Side-chain swaps in an antibody Fv designed against enamine deaminase RidA

The binder covered a largely helical surface of enamine deaminase RidA from Actinomycetota, where charged side chains and loops bordered a small hydrophobic patch. All structures were computed, and each effect on binding was inferred from a model's assessment of the predicted interface, not measured.

Target sequence: MVPFDFPGECSPNGYSNVVTIDSGARLVWTSGQVAAGPDGVVPSGWEEQTRQVFRNLGAALETAGASWEHVVKLTFYVVGTDELPVVRAVRDEFVNVAAPPTSTLIRVAGLLRPEFLLEVEAVAAL

Starting Fv: VH: EVQLVQSGAEVKKPGASVKVSCKASGYPNPYNFIHWVRQAPGQGLEWIGGIIPGNGKTIYRRKFQGRVTMTADTSTSTVYMELSSLRSEDTAVYYCARQMGRSLGYWGQGTLVTVSS VL: DVQVTQSPSSLSASVGDRVTITCRSSQSNYNFFYGYGLSWYLHKPGKAPQLLIYEASFRKSGVPDRFSGSGSGTDFTLTISSLQPEDFATYYCMQYSNGQFTFGQGTKVEIK

A model of the two together, with the target as the first chain:
Amino acid sequence: MVPFDFPGECSPNGYSNVVTIDSGARLVWTSGQVAAGPDGVVPSGWEEQTRQVFRNLGAALETAGASWEHVVKLTFYVVGTDELPVVRAVRDEFVNVAAPPTSTLIRVAGLLRPEFLLEVEAVAAL
Amino acid sequence: EVQLVQSGAEVKKPGASVKVSCKASGYPNPYNFIHWVRQAPGQGLEWIGGIIPGNGKTIYRRKFQGRVTMTADTSTSTVYMELSSLRSEDTAVYYCARQMGRSLGYWGQGTLVTVSS
Amino acid sequence: DVQVTQSPSSLSASVGDRVTITCRSSQSNYNFFYGYGLSWYLHKPGKAPQLLIYEASFRKSGVPDRFSGSGSGTDFTLTISSLQPEDFATYYCMQYSNGQFTFGQGTKVEIK
């Protein structure tokens, strides 16, 4: 059982509009994750970068005892929008698609390094 | 990387049932659909249905409702498809596949099910 | 129910040829966030199907760039810009609608 709820109808768009978190839940914030793998290599292309970002998010969540089922919010910072269907398809490999996190997506002028296509941060409750 | 490994070939008589397994490894997200697709000899691919292992939610193509049951064991990362009241036209290769967005991104190797008298 | 029709049912071509396969759906399933809900698969005898293109136009990682998808609404196209010997296969489009999938009937591509 998770200490939160997504009230209302589940959106067919791959996110929930609202989450309510129970009093006393342990909250977890991650730093923003970019597509640098463990060896510092940044994959080319949106699919592989998104997958690496989500692997990095999963690793960060795990250090606090959280997993993808505990995630209540994702915030995406992207340098372009033409490939958003790719980002969403890869996101769905990780998140609970039956009860997806709330989500914000923002197009930015750039990220810390020019080869980064996206950065993602997460909030979880457990 | 997601990998799906299916159980071995089956031979069944008409009227029997068959249960095919599909074990996921690599990245076991239990809250994403695993689907089943079949191909009968000389025919195209045919979607049967899917299951979210983590909550047991199923969706079946109407043609198969009443004959198909999908179940999951999240402790072993395995899903099952059981097809009952088998007929010769159920002879096919049965594939499991993991959903990627709104497509089927990762596939098992297939399981031949032969129904003959 | 969604109906999905591919054309042609089969074709013969030589290595190096440009091959075009079309897919028509009985209804549009466009979603602003996900796209058109149409994907393309390669299937060889004795092997698992392989996703080539998703959401009409996005190539799966690892798929050669000679494969491309286009189209919108209800009409979609898979193009192989220069056919290779390993591209002998049957190709399927698949439409997503409300949690369900519908395959086209398939297009068999034979190498001369």

Numbering ran sequentially along each chain, without an antibody numbering scheme. At the start, the first heavy-chain loop lay along target residues D92 to V97, and the third reached target E47, A89 and E93. The first light-chain loop spanned target N13, R88 and D92, while the second covered target P85, V86, E47 and E48. Each trial was built on the running best and compared with it.

1. By the model's reckoning, heavy-chain N29S and G101A with light-chain F33D and K60H gave a far weaker binder than the starting design. Heavy-chain N29 had hydrogen-bonded to the backbone of target E93, F94 and V95, and light-chain F33 had rested against target N13, Y15 and R88. The variant could not be placed reliably, so its contacts offered no explanation.

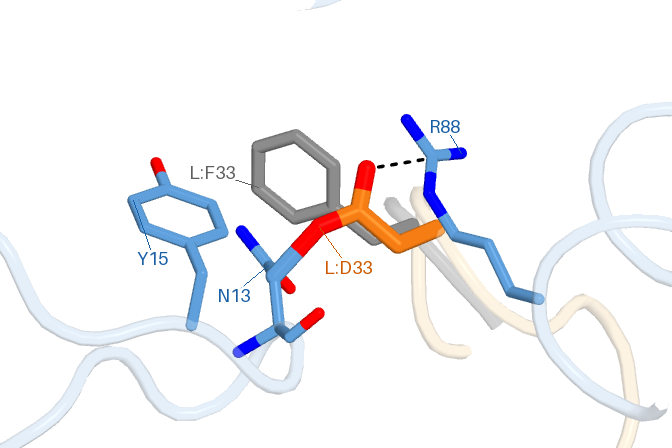
Light-chain F33D, with the old side chain gray, the new one orange, and target N13, Y15 and R88 blue. In every panel, a dashed line is a polar contact in that particular model; the text counts only contacts that most of the models share.

2. For light-chain N31D, F33D, F58Y and K60H, the predicted consequence was worse binding. Light-chain D33 formed a salt bridge with target R88, while Y58 and H60 on the same chain hydrogen-bonded to target D82 and E47, respectively. However, light-chain position 31 lost its hydrogen bond to target N13, and heavy-chain Y31 lost its backbone bond to target V97. Such losses may have outweighed the gains.

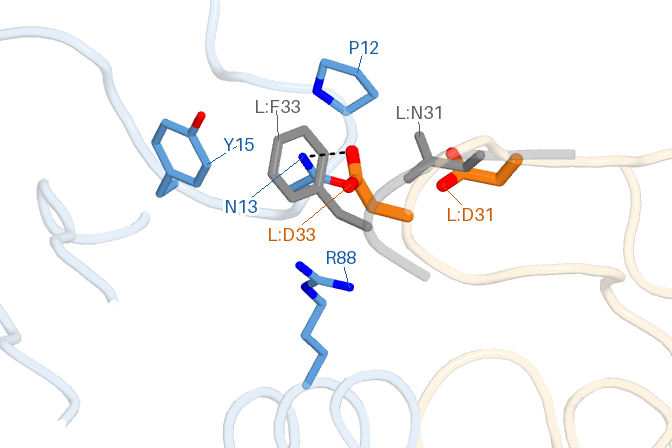
Light-chain F33D and N31D beside target P12, N13, Y15 and R88.

3. When heavy-chain N29S was tried with light-chain F58H, K60F and Q100P, modelled binding dropped sharply. The swaps shortened a backbone-binding asparagine and put a more polar ring where light-chain F58 had covered target P85 and V86. No dependable complex emerged to show which mattered.

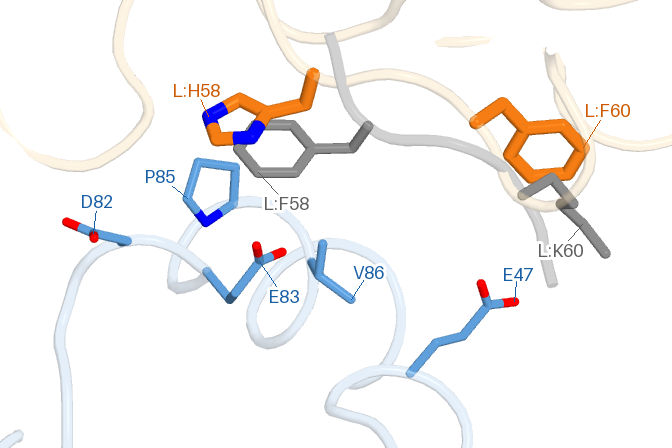
Light-chain F58H and K60F near target E47, E83, P85 and V86.

4. Against the running best, light-chain K60Y with S61N was predicted to bind far more weakly. Light-chain S61 had hydrogen-bonded to target E47 and E48, whereas its neighbor K60 had only grazed E47. The variant's position was uncertain, but a small hydroxyl beside a positive charge may have suited this acidic pair better.

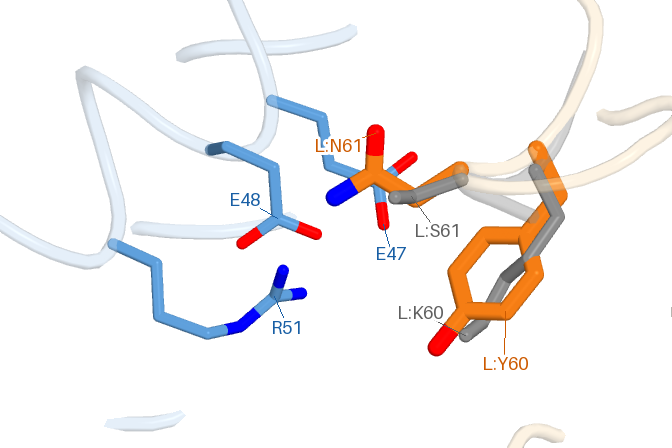
Light-chain S61N and K60Y, overlaid on the earlier design's pose, with target E47, E48 and R51.

5. Judged against the running best, heavy-chain R98L with light-chain F33Y had a looser predicted hold. The tyrosine reproduced the phenylalanine's contacts, while the leucine gave up a marginal contact with target E93. Heavy-chain Y31 and N32 also lost hydrogen bonds to the backbone of target V97 and D92, suggesting an indirect disturbance of their loop.

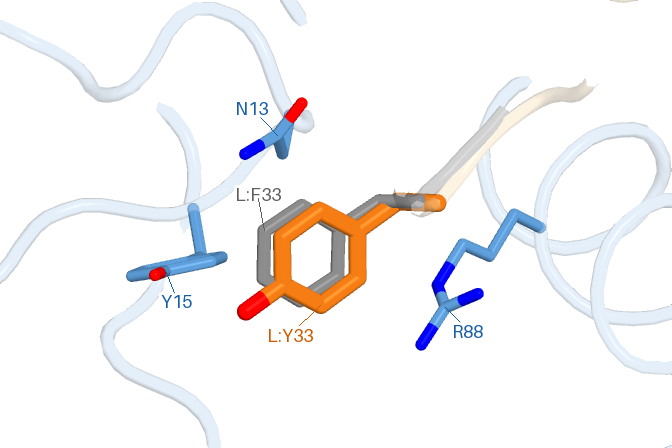
Light-chain F33Y beside target N13, Y15 and R88.

6. For heavy-chain Y27T and N32L with light-chain F32E and F33W, the computed call was weakened binding. Heavy-chain L32 lay against target D92, E93 and V97, but its hydrocarbon side chain could not keep the asparagine's hydrogen bond to the D92 backbone. Light-chain W33 gained a hydrogen bond to target N13 but left Y15, and heavy-chain Y31 again lost its backbone pairing with target V97.

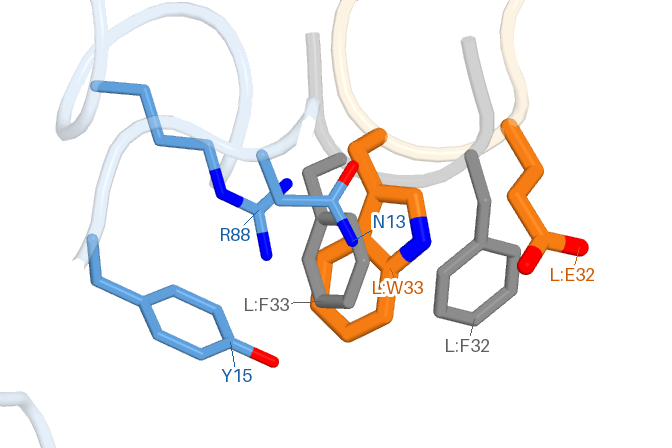
Light-chain F33W and F32E with target N13, Y15 and R88.

7. The model rated heavy-chain Y27L, N32V and M100Y with light-chain S61W a much weaker binder. Heavy-chain M100 had sat against target E47, A89 and E93. The variant had no reliable placement, although removing the hydrogen-bonding side chains of heavy-chain N32 and light-chain S61 plausibly contributed.

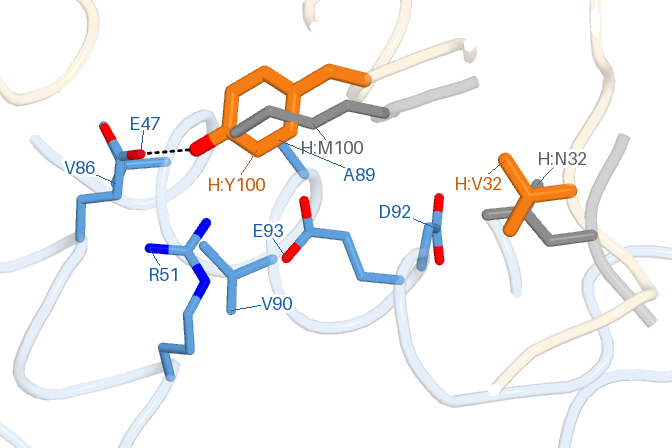
Heavy-chain M100Y and N32V near target E47, A89, D92 and E93.

8. The predicted consequence of heavy-chain N55Y and M100F with light-chain F33G and Q100L was improved binding. Heavy-chain F100 kept the methionine's partners and also reached hydrophobic target V90. Where heavy-chain N55 had only brushed target A98, the tyrosine packed against it and hydrogen-bonded to target N96. These gains probably offset the packing lost with the light-chain F33 ring; light-chain L100 made no lasting contact. All four swaps were carried forward.

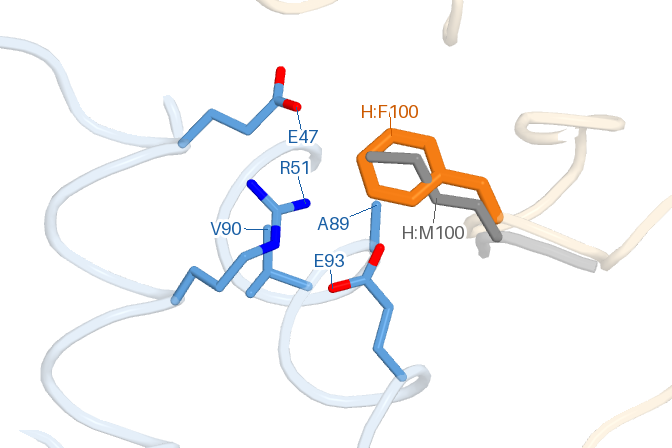
Heavy-chain M100F among target E47, R51, A89, V90 and E93.

9. When heavy-chain I52L and light-chain E55I were tried, modelled binding rose. The glutamate had contacted target P85, and the isoleucine covered both P85 and V86, plausibly a better match for that nonpolar patch. Heavy-chain position 52 stayed at the fringe of target V97 and A98. Among other shifts, light-chain Y34 regained a hydrogen bond to target D92, lost in the previous trial. Both swaps entered the running best.

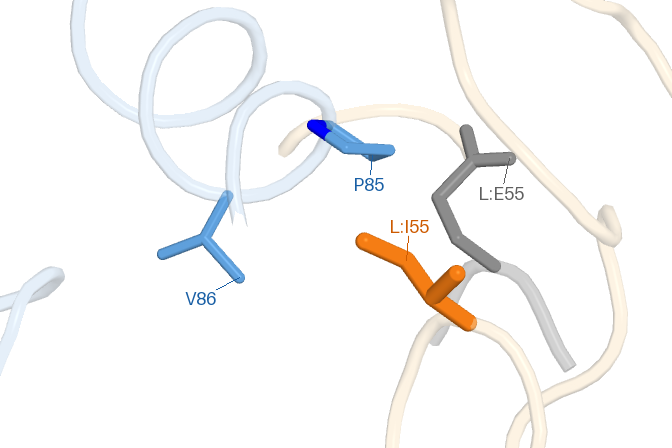
Light-chain E55I beside target P85 and V86.

10. Compared with the running best, heavy-chain N29D and Y55E with light-chain N31A and F32N was weaker in prediction. Heavy-chain D29 lost the hydrogen bonds to the backbone of target E93, F94 and V95, perhaps because aspartate lacks the amide donor of asparagine. Heavy-chain E55 kept contact with target A98 but released N96. The replaced light-chain residues had been peripheral.

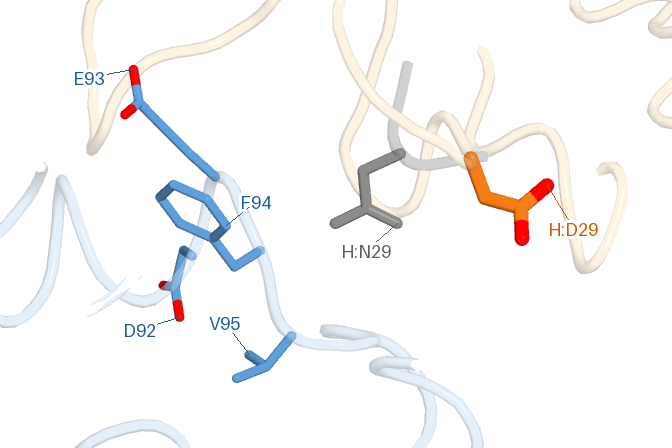
Heavy-chain N29D with target D92, E93, F94 and V95.

11. With heavy-chain Y31N and G101N, the predicted hold was far looser than that of the running best. The tyrosine had leaned on target N96 and paired backbones with V97. The glycine had skimmed target A89, where a side chain may have been hard to accommodate, but the modelled complex was too uncertain to confirm this.

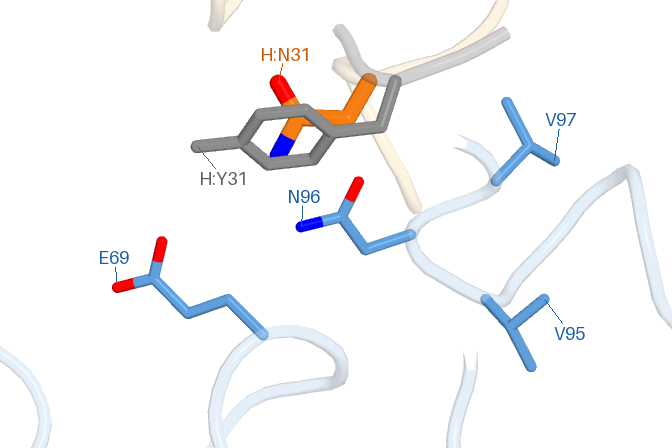
Heavy-chain Y31N near target E69, V95, N96 and V97.

12. For light-chain G33W and F58Y, the computed call was essentially unchanged binding. The tryptophan packed against target N13 and R88, keeping the glycine's backbone hydrogen bond to R88 but not that to N13. The tyrosine exchanged contact with target E83 for a hydrogen bond to the D82 backbone. These trades apparently balanced, and neither swap was kept.

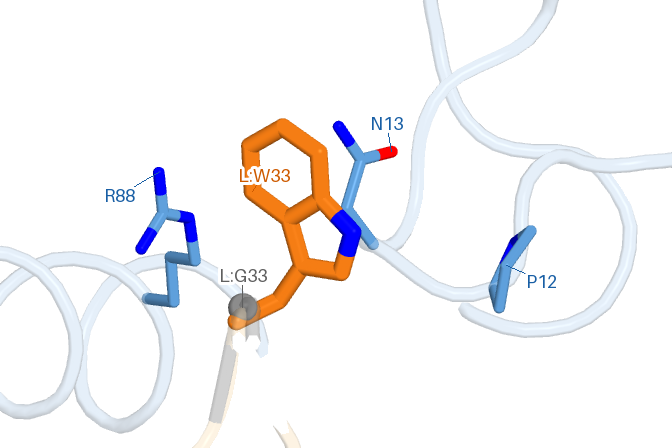
Light-chain G33W beside target P12, N13 and R88.

13. By the model's estimate, heavy-chain K57D with light-chain N31D, F32I and K60R made a stronger binder. Light-chain R60 retained the lysine's salt bridge with target E47 and its proximity to positively charged target R51. The other swapped residues made little or no contact. Heavy-chain N32 and light-chain S61 gained packing against target V97 and E47, respectively, but the contacts did not clearly explain the improvement. All four swaps were carried forward.

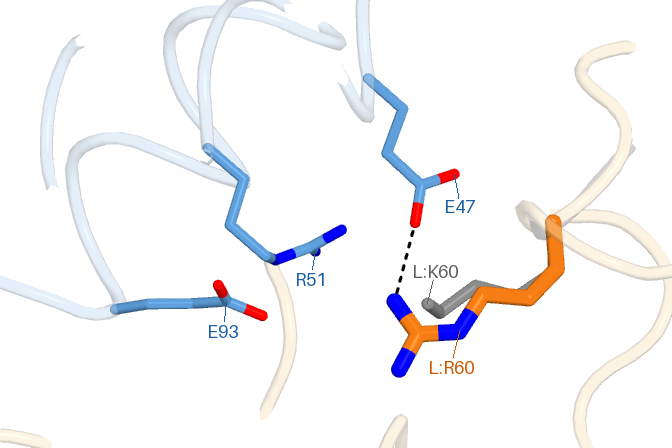
Light-chain K60R with target E47, R51 and E93.

14. Heavy-chain Y27F and Y31R with light-chain F58P and S61D had the predicted effect of worsening binding. Light-chain D61 put a negative charge beside target E47 and E48, probably repelling them, and lost the serine's hydrogen bond to E48. Heavy-chain R31 lost the tyrosine's hydrogen bonds to target E69 and V97, and heavy-chain F27 left target F94. Light-chain P58 still touched target V86.

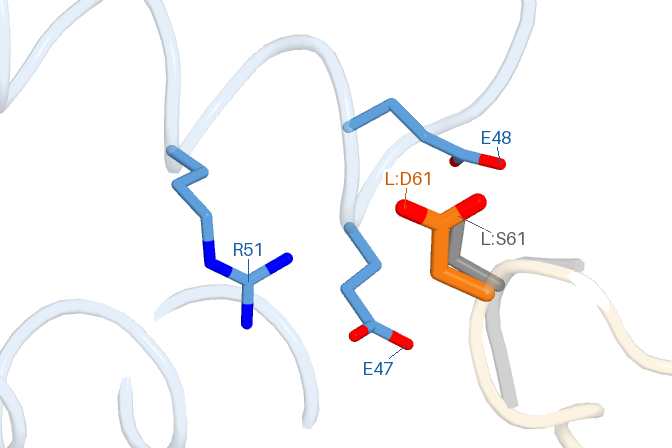
Light-chain S61D near target E47, E48 and R51.

15. When heavy-chain Y55H was tried with light-chain I32L, G33E and Y34I, predicted binding fell steeply. Light-chain Y34 had lain against target R88 and hydrogen-bonded to R91 and D92; isoleucine, lacking both ring and hydroxyl, touched only target N13. Heavy-chain H55 lost contact with target N96. A new salt bridge from light-chain E33 to target R88 apparently could not compensate.

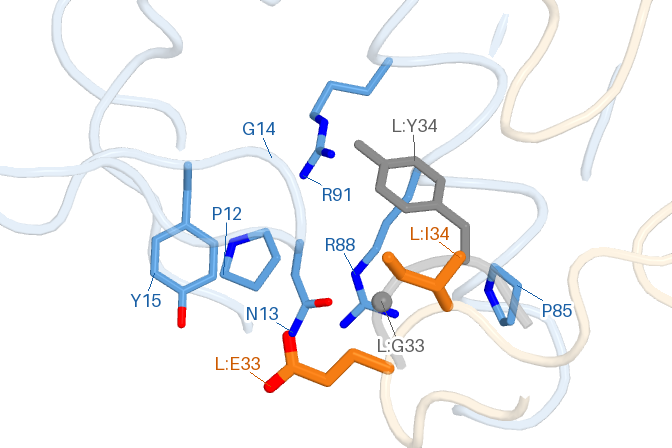
Light-chain Y34I and G33E with target N13, Y15, R88 and R91.

16. Relative to the running best, heavy-chain Y27H, N32R and G101L with light-chain Y54W was computed to be far weaker. Heavy-chain N32 had bonded to the target D92 backbone, and light-chain Y54, a framework residue, to target E47. Larger side chains there and at heavy-chain position 101 may have crowded the interface, although no trustworthy arrangement was obtained.

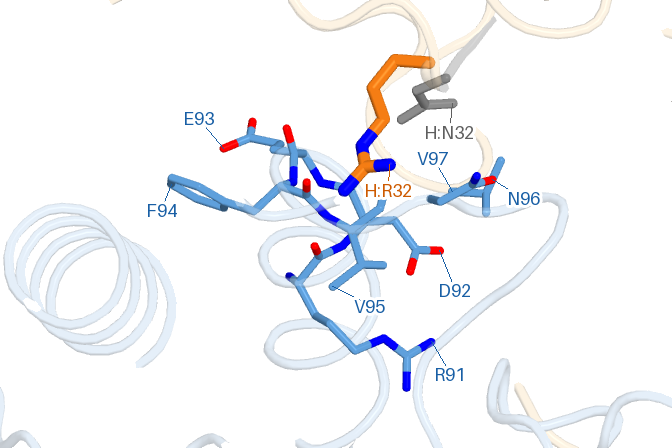
Heavy-chain N32R, overlaid on the earlier design's pose, with target residues R91 to V97.

The best design overall came from trial 13 and was predicted to bind far better than the start, with a confidently modelled interface. It carried heavy-chain I52L, N55Y, K57D and M100F, and light-chain N31D, F32I, F33G, E55I, K60R and Q100L.

Final Fv: VH: EVQLVQSGAEVKKPGASVKVSCKASGYPNPYNFIHWVRQAPGQGLEWIGGILPGYGDTIYRRKFQGRVTMTADTSTSTVYMELSSLRSEDTAVYYCARQFGRSLGYWGQGTLVTVSS VL: DVQVTQSPSSLSASVGDRVTITCRSSQSNYDIGYGYGLSWYLHKPGKAPQLLIYIASFRRSGVPDRFSGSGSGTDFTLTISSLQPEDFATYYCMQYSNGLFTFGQGTKVEIK

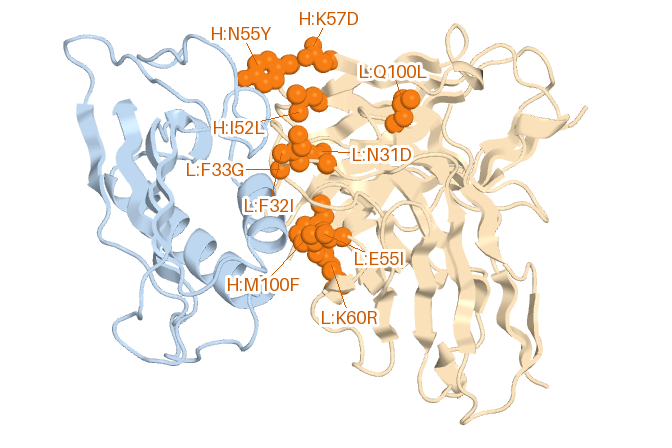
The whole final complex, with the target pale blue, the binder pale orange and side chains that differ from the start as orange spheres.

Because swaps always came in groups, preferences at single positions remained inferences. Along target D92 to A98, the predictions favored asparagines at heavy-chain 29 and 32 to bond to the backbone, and tyrosines at heavy-chain 31 and 55 against target N96. The hydrophobic patch suited nonpolar partners: heavy-chain F100 on target A89 and V90, and light-chain I55 on target P85 and V86. Tyrosines at light-chain 34, light-chain 54 and heavy-chain 106 combined packing with hydrogen bonds to the surrounding charged residues. At target E47 and E48, the favored pairing was a basic residue at light-chain 60 and serine at 61, whereas light-chain 33 tolerated either glycine or tryptophan.

The predictions disfavored variants that replaced heavy-chain N29, Y31 or N32 or light-chain Y34, added a side chain at heavy-chain G101, put a ring at light-chain 60, or placed a larger or acidic residue at light-chain 61. Overall, they favored adding packing while preserving hydrogen bonds to the target backbone, and a new salt bridge to target R88 did not make up for contacts lost elsewhere.